Researcher: The target is a CheW-like domain-containing protein from Pseudomonadota.

Target sequence: MKELYLIAVISGEKVVIPAEQVDSVVNVRESVPVPSAAPFIAGLFALRSRVLTLIDCQFFVTGEPADLTPGQPAIVVNIGGCHYGLLVDAVIDVVQSVVAPAPLPGQLPAGWSDIGRALLDFDGSTYLLIDPDYMVNPALRRAA

Starting minibinder: MTKEEQLYVIKTVIRFLRYPESAKKELLERAKDKFLNSDITEPDELMKEFSKHIKEFVEELFNQ

A model of the two together, with the target as the first chain:
């Protein structure tokens, strides 16, 4: 089967997200804070007809807040009926793969284990496939 | 944005606040009263006013 994947950079590492989960990619120019929110909540951003909750993907992986800069790219996803903007270092490309993602071979470093679900081999490189649902749904991060 | 859409965003954001459920429930009821009765329709206005609303709530808790 052929599947489309978005290649992005989080904290210097290339990752992939299934493109079917991505509504769009935008640049965040204005945002407002959410006082007292969980530390991975970077703010709110108005995008034409909706308000996005911005997720600091760097914080998830490293525990260090990203420096927000005007124009930073965000990947717009819909999780449980809510729209989120995943703030990333960069969005590289959309690729088509006929190879299915493979199970993780072992434990991932802390931070990555919360969001990484599989490996995708594409064009001689291996990418971590991430699942945005696990960023915002703590119950999904806790193996039963 | 419809009032239903506004309320959905408000509920979602409140879930991520670092407060006990009783405080989140109070904030949500205050937000319903304020925003359902408002003439806000634009996303950027909702974004700014809701951020301010949370800030005011936090300041009230700090002063108690």
């Amino acid at each position: 089967m052929k599947e489309l994947y978005l290649i992005a950079v989080i904290s210097g590492e290339k990752v992939v997200i299934p493109a079917e989960q991505v509504d769009s990619v935008v640049n965040v120019r204005e945002s407002v804070p959410v006082p007292s929110a969980a530390p991975f909540i970077a703010g709110l951003f108005a995008l034409r007809s909706r308000v996005l909750t911005l997720i600091d993907c760097q914080f998830f992986v490293t525990g260090e807040p990203a420096d927000l800069t005007p124009g930073q790219p965000a990947i717009v996803v819909n999780i449980g009926g809510c729209h989120y903007g995943l703030l990333v270092d960069a969005v590289i490309d959309v690729v088509q793969s006929v190879v299915a993602p493979a199970p993780l071979p072992g434990q991932l470093p802390a931070g990555w284990s919360d969001i990484g679900r599989a490996l995708l081999d594409f064009d001689g490189s291996t990418y971590l496939l991430i699942d945005p649902d696990y960023m915002v749904n703590p119950a999904l991060r806790r193996a039963a | 944005m419809t009032k239903e859409e506004q309320l959905y965003v408000i509920k979602t954001v409140i879930r991520f606040l670092r407060y006990p459920e009783s405080a989140k429930k109070e904030l949500l009821e205050r937000a319903k009263d304020k925003f359902l009765n408002s003439d806000i329709t634009e996303p950027d206005e909702l974004m700014k006013e809701f951020s301010k609303h949370i800030k005011e709530f936090v300041e009230e808790l700090f002063n108690q």

All structures and binding outcomes here are computer predictions, not measurements.

What does Y8V do in the binder's first helix?

Modeller: The modelled interface improves, and this mutant becomes the working design. Tyrosine lies against target G81 and C82 and hydrogen-bonds to the G80 backbone, whereas valine only grazes G81 and C82. Binder V13 gains contact with target L44, so the smaller residue may let the helix settle differently.

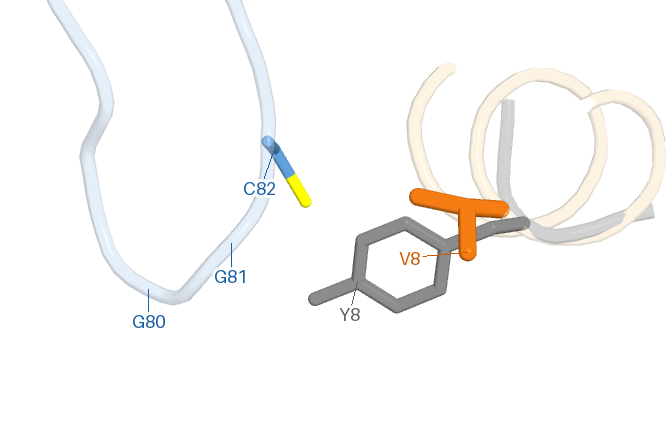
Y8V beside target G80, G81 and C82, with the old side chain gray, the new one orange and target residues blue. These views use one predicted model apiece and draw its polar contacts as dashes; the discussion ignores those that don't recur across predictions.

Researcher: And F16M, further along that helix?

Modeller: It comes out far behind in the prediction. Phenylalanine nestles among target F40, I41, Y84 and V136, with a backbone hydrogen bond to A38. With methionine, the binder has no reliable placement, suggesting that a flexible chain cannot replace the ring.

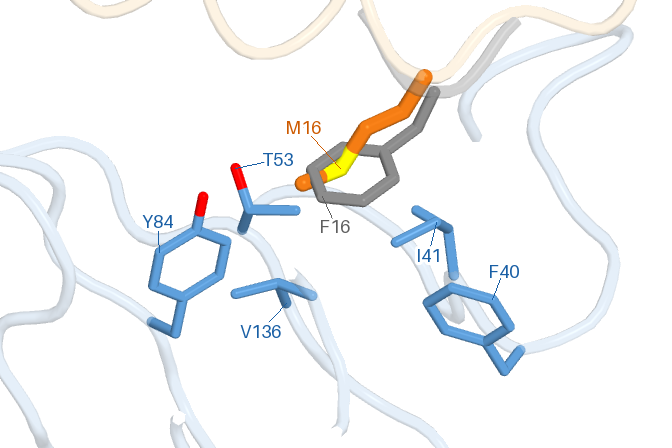
F16M among target F40, I41, T53, Y84 and V136.

Researcher: What about F16L?

Modeller: The modelled interface deteriorates sharply, leaving no trustworthy bound structure. Leucine and methionine are both hydrophobic, so this patch probably also needs phenylalanine's size and flat shape. F16 stays.

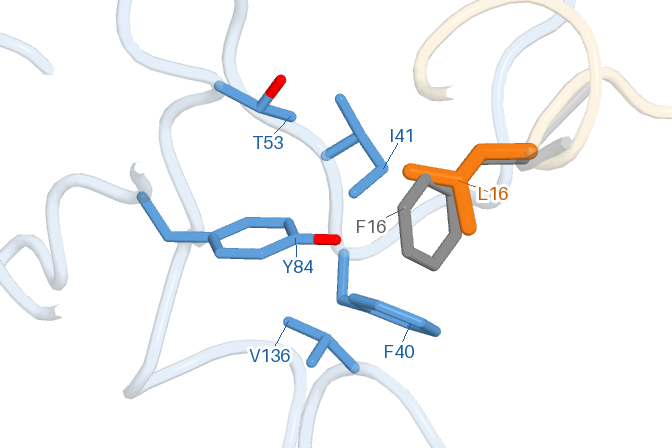
F16L among target F40, I41, T53, Y84 and V136.

Researcher: How do R18I and Y19E fare together in the following loop?

Modeller: They fall far behind in the prediction. Binder R18 and Y19 hydrogen-bond to and rest on the target's S36 to A38 stretch. The mutant cannot be placed with confidence, and neither substitution can be blamed alone.

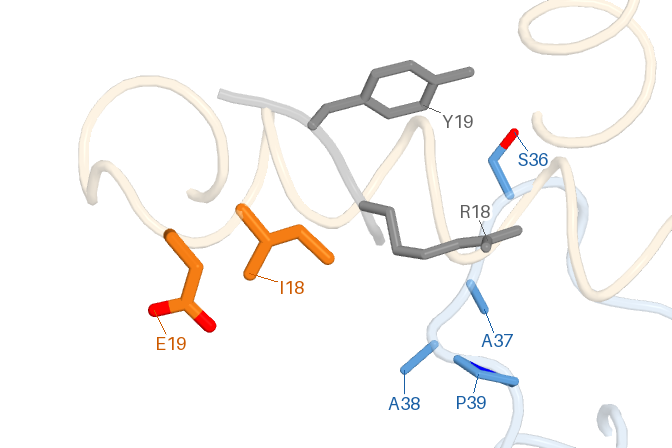
R18I and Y19E laid onto the earlier design's pose, near target S36 to P39.

Researcher: And R18E by itself?

Modeller: The prediction is essentially level, so R18 stays. Glutamate loses a hydrogen bond to the target's A37 backbone, but keeps the backbone-to-backbone bond with S36 and contact with A37 and A38. The main chain seems to matter more here than the charge.

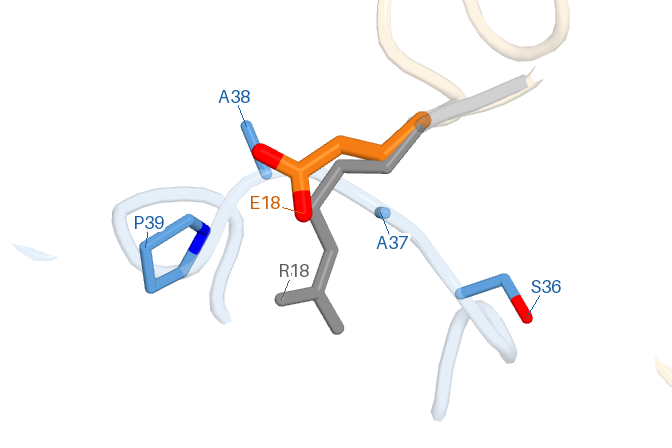
R18E beside target S36, A37, A38 and P39.

Researcher: What does P43H do in the binder's third helix?

Modeller: The modelled interface deteriorates greatly. Proline sits against target S49, while the histidine mutant finds no dependable position. A compact, rigid residue may suit this approach to the target's loop.

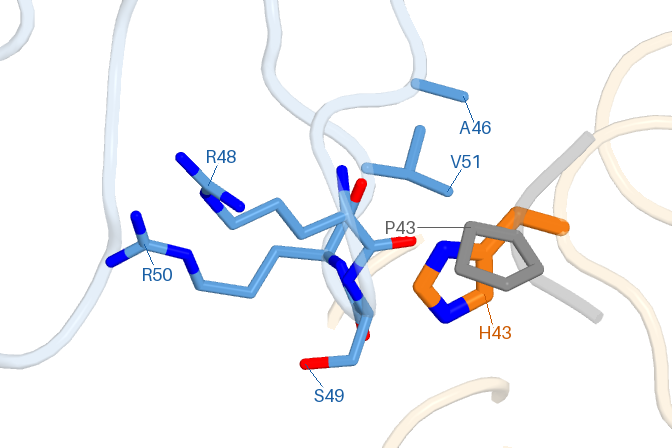
P43H near target A46 and R48 to V51.

Researcher: How about T12N in the first helix?

Modeller: It comes out far ahead in the prediction and joins the working design. Threonine rests against target C82 and Y84. Asparagine keeps the C82 contact and hydrogen-bonds to Y84, as binder R15 now does too. These bonds plausibly outweigh the lost contact between binder V13 and target L44.

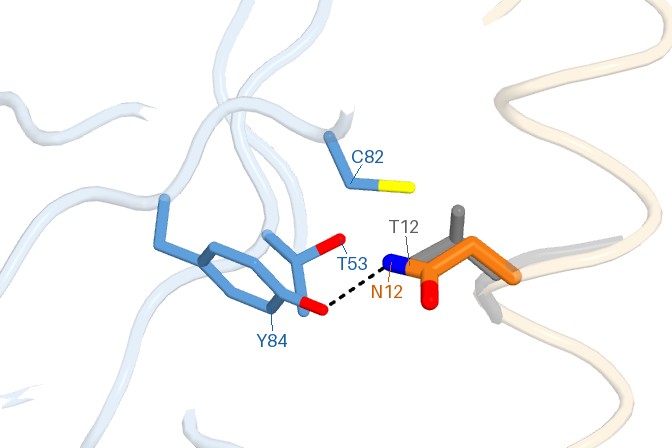
T12N beside target T53, C82 and Y84.

Researcher: With N12 in place, what does R18E do?

Modeller: The modelled interface is about unchanged, and arginine is retained. Both residues touch target A37 and A38 and make the backbone bond to S36, which needs no particular side-chain charge.

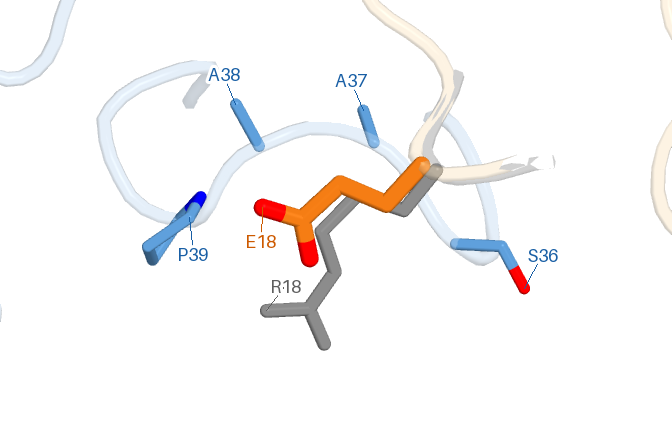
R18E near target S36 to P39.

Researcher: And N12Y?

Modeller: The prediction puts it far behind. Tyrosine still touches target C82 and reaches the G80 backbone with a hydrogen bond, while binder P43 gains contact with target A46. However, binder positions 12 and 15 both lose their bonds to target Y84, which is probably the greater cost.

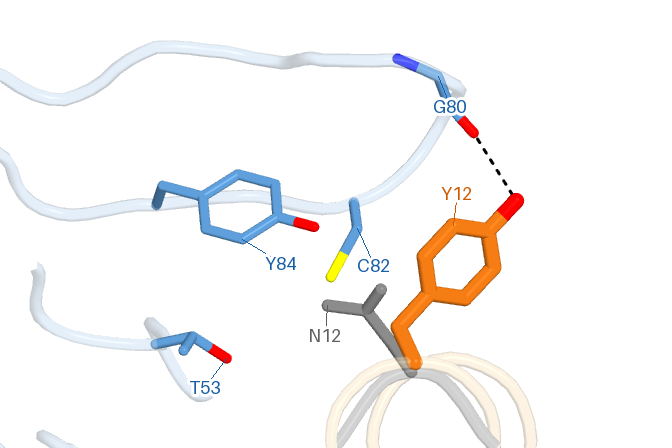
N12Y with target T53, G80, C82 and Y84.

Researcher: What about a smaller residue there, N12V?

Modeller: The modelled interface deteriorates severely, with no credible bound arrangement. Valine's side chain cannot hydrogen-bond, which fits the idea that asparagine's advantage is a polar group at the distance needed for target Y84. N12 stays.

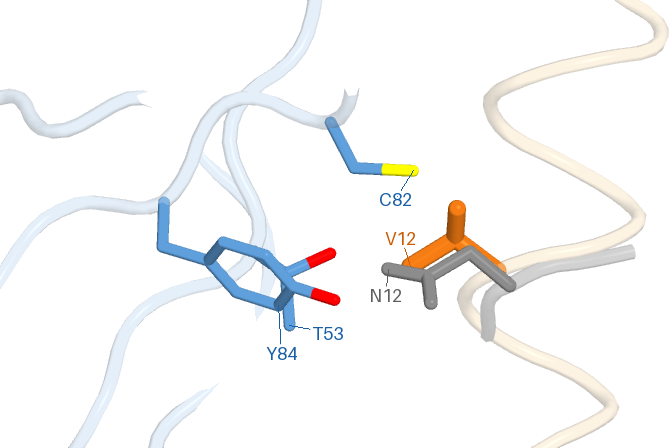
N12V beside target T53, C82 and Y84.

Researcher: What happens with S51W and V58L in the third helix?

Modeller: This mutant lands far behind in the prediction. Binder S51 sits against target V32 and hydrogen-bonds to the P33 backbone, while binder V58 only brushes P35 and S36. Tryptophan may be too bulky, but with two substitutions and no reliable placement, the cause is uncertain.

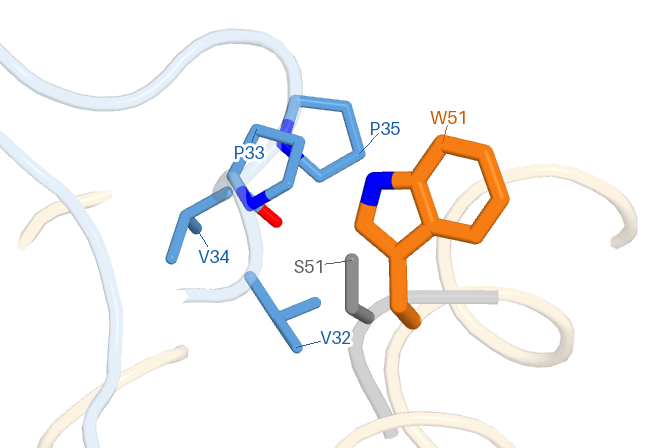
S51W beside target V32, P33, V34 and P35.

Researcher: And Y19H together with S51Q?

Modeller: They come out about even in the prediction, and neither is kept. Histidine preserves the contact and hydrogen bond with target S36, and glutamine preserves serine's interactions with V32 and P33. Binder M1 and F50 gain contacts with target R50 and L44 respectively, and binder R18 adds a bond to the S36 backbone, all without evident benefit.

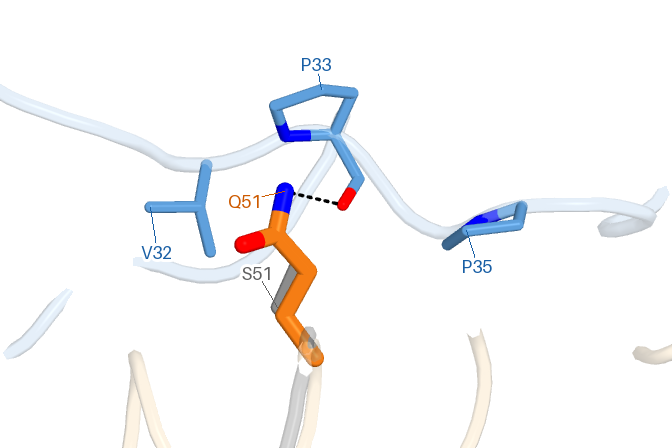
S51Q beside target V32, P33 and P35.

Researcher: How does P43H fare in the current working design?

Modeller: Again the modelled interface deteriorates greatly. Histidine keeps proline's contacts with target S49 and R50, adds V51 and hydrogen-bonds to the R48 backbone. Yet binder M1 and M47 both lose target V51, so the larger ring may displace more useful packing.

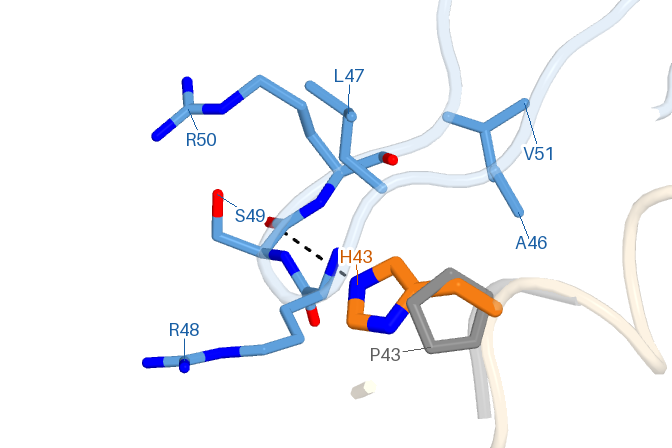
P43H with target A46 to V51.

Researcher: What about N12Y with its neighbour V13W?

Modeller: The pair comes out far behind in the prediction, with no convincing bound structure. In the working design, N12 bonds to target Y84 and V13 touches target V34. N12Y alone is already very costly, so tryptophan's own effect is unclear.

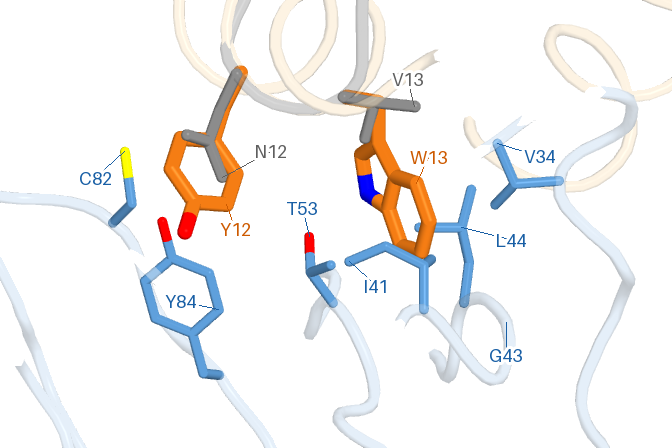
N12Y and V13W laid onto the earlier design's pose, near target residues including V34, L44, C82 and Y84.

Researcher: And E5D in the first helix with L46F in the third?

Modeller: The modelled interface improves, and both enter the working design. Binder position 5 has no lasting target contact either way. Leucine only skims target V51, whereas phenylalanine packs against it, although binder P43 loses target R50. Fuller hydrophobic contact is a plausible reason, but no mutant separates the two substitutions.

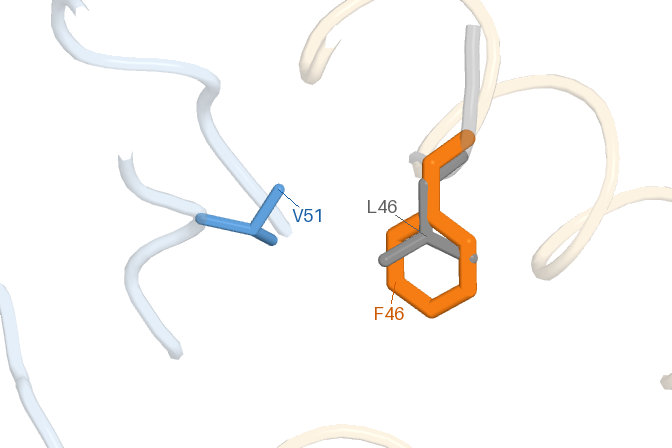
L46F beside target V51.

Researcher: What does Y19I do in the binder's loop?

Modeller: It comes out ahead in the prediction and is carried forward. Isoleucine gives up tyrosine's hydrogen bond to target S36 and hardly reaches that residue. Meanwhile binder R18, K55 and V58 gain contacts with target P39, P35 and S36 respectively. Removing the ring may let these neighbours approach more closely.

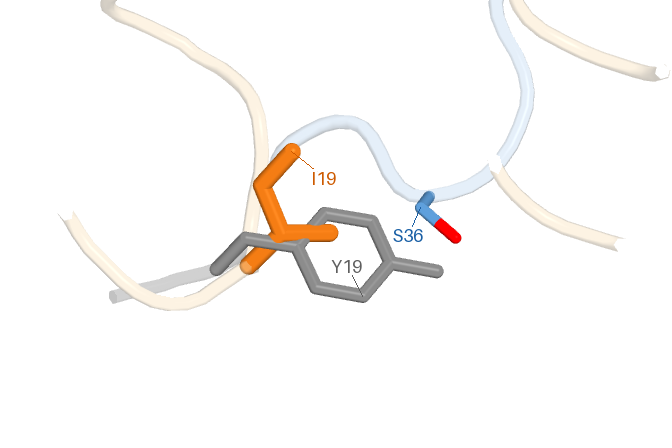
Y19I beside target S36.

Researcher: And V58R in the third helix?

Modeller: The modelled interface holds roughly steady, so V58 stays. Arginine leans on target P35 instead of S36, and binder V13 loses contact with target V34. The contacts shift without any clear advantage.

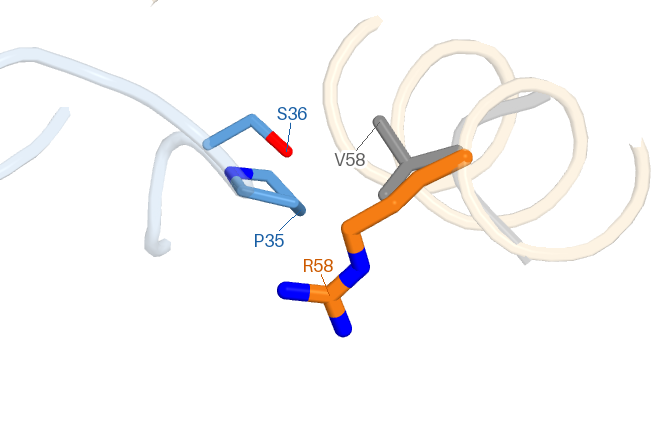
V58R beside target P35 and S36.

Researcher: Which design is best overall, and what does this target want from a binder?

Modeller: The best carries E5D, Y8V, T12N, Y19I and L46F. It is far ahead of the start in the prediction, with a confidently modelled interface.

Its sequence: MTKEDQLVVIKNVIRFLRIPESAKKELLERAKDKFLNSDITEPDEFMKEFSKHIKEFVEELFNQ

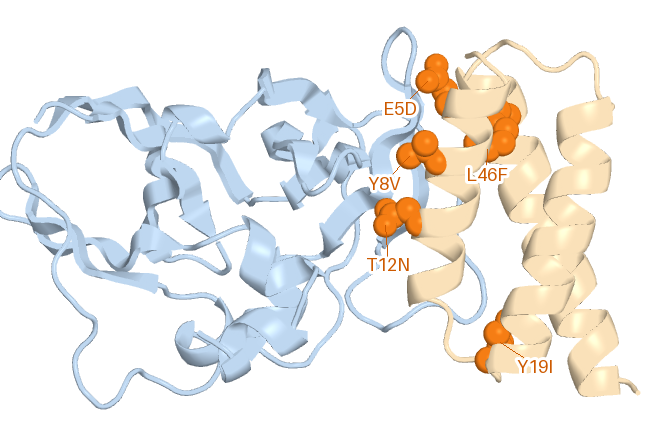
The whole final complex, with the target pale blue, the binder pale orange and side chains that differ from the start as orange spheres.

Modeller: In the binder's first helix, the predictions favor phenylalanine at 16 against target F40, I41, Y84 and V136, and asparagine at 12, which joins binder R15 in hydrogen-bonding to Y84. They prefer valine to tyrosine at 8. In the loop they prefer isoleucine to tyrosine at 19, while 18 bonds through its backbone and accepts either arginine or glutamate.

In the third helix, they favor proline at 43 beside target S49 and, at least alongside E5D, phenylalanine at 46 on target V51. Binder M47 spans target V32, L44, F45, A46 and V51, though no mutant tests it. Position 51 appears to suit a polar residue, serine or glutamine, that can bond to the target's P33 backbone.

The predictions argue against methionine or leucine at 16, tyrosine or valine at 12, and histidine at 43. They also disfavor the pairs R18I with Y19E, S51W with V58L, and N12Y with V13W. A new hydrogen bond alone is a poor guide, so weigh each substitution by the contacts that the rest of the binder keeps or gains.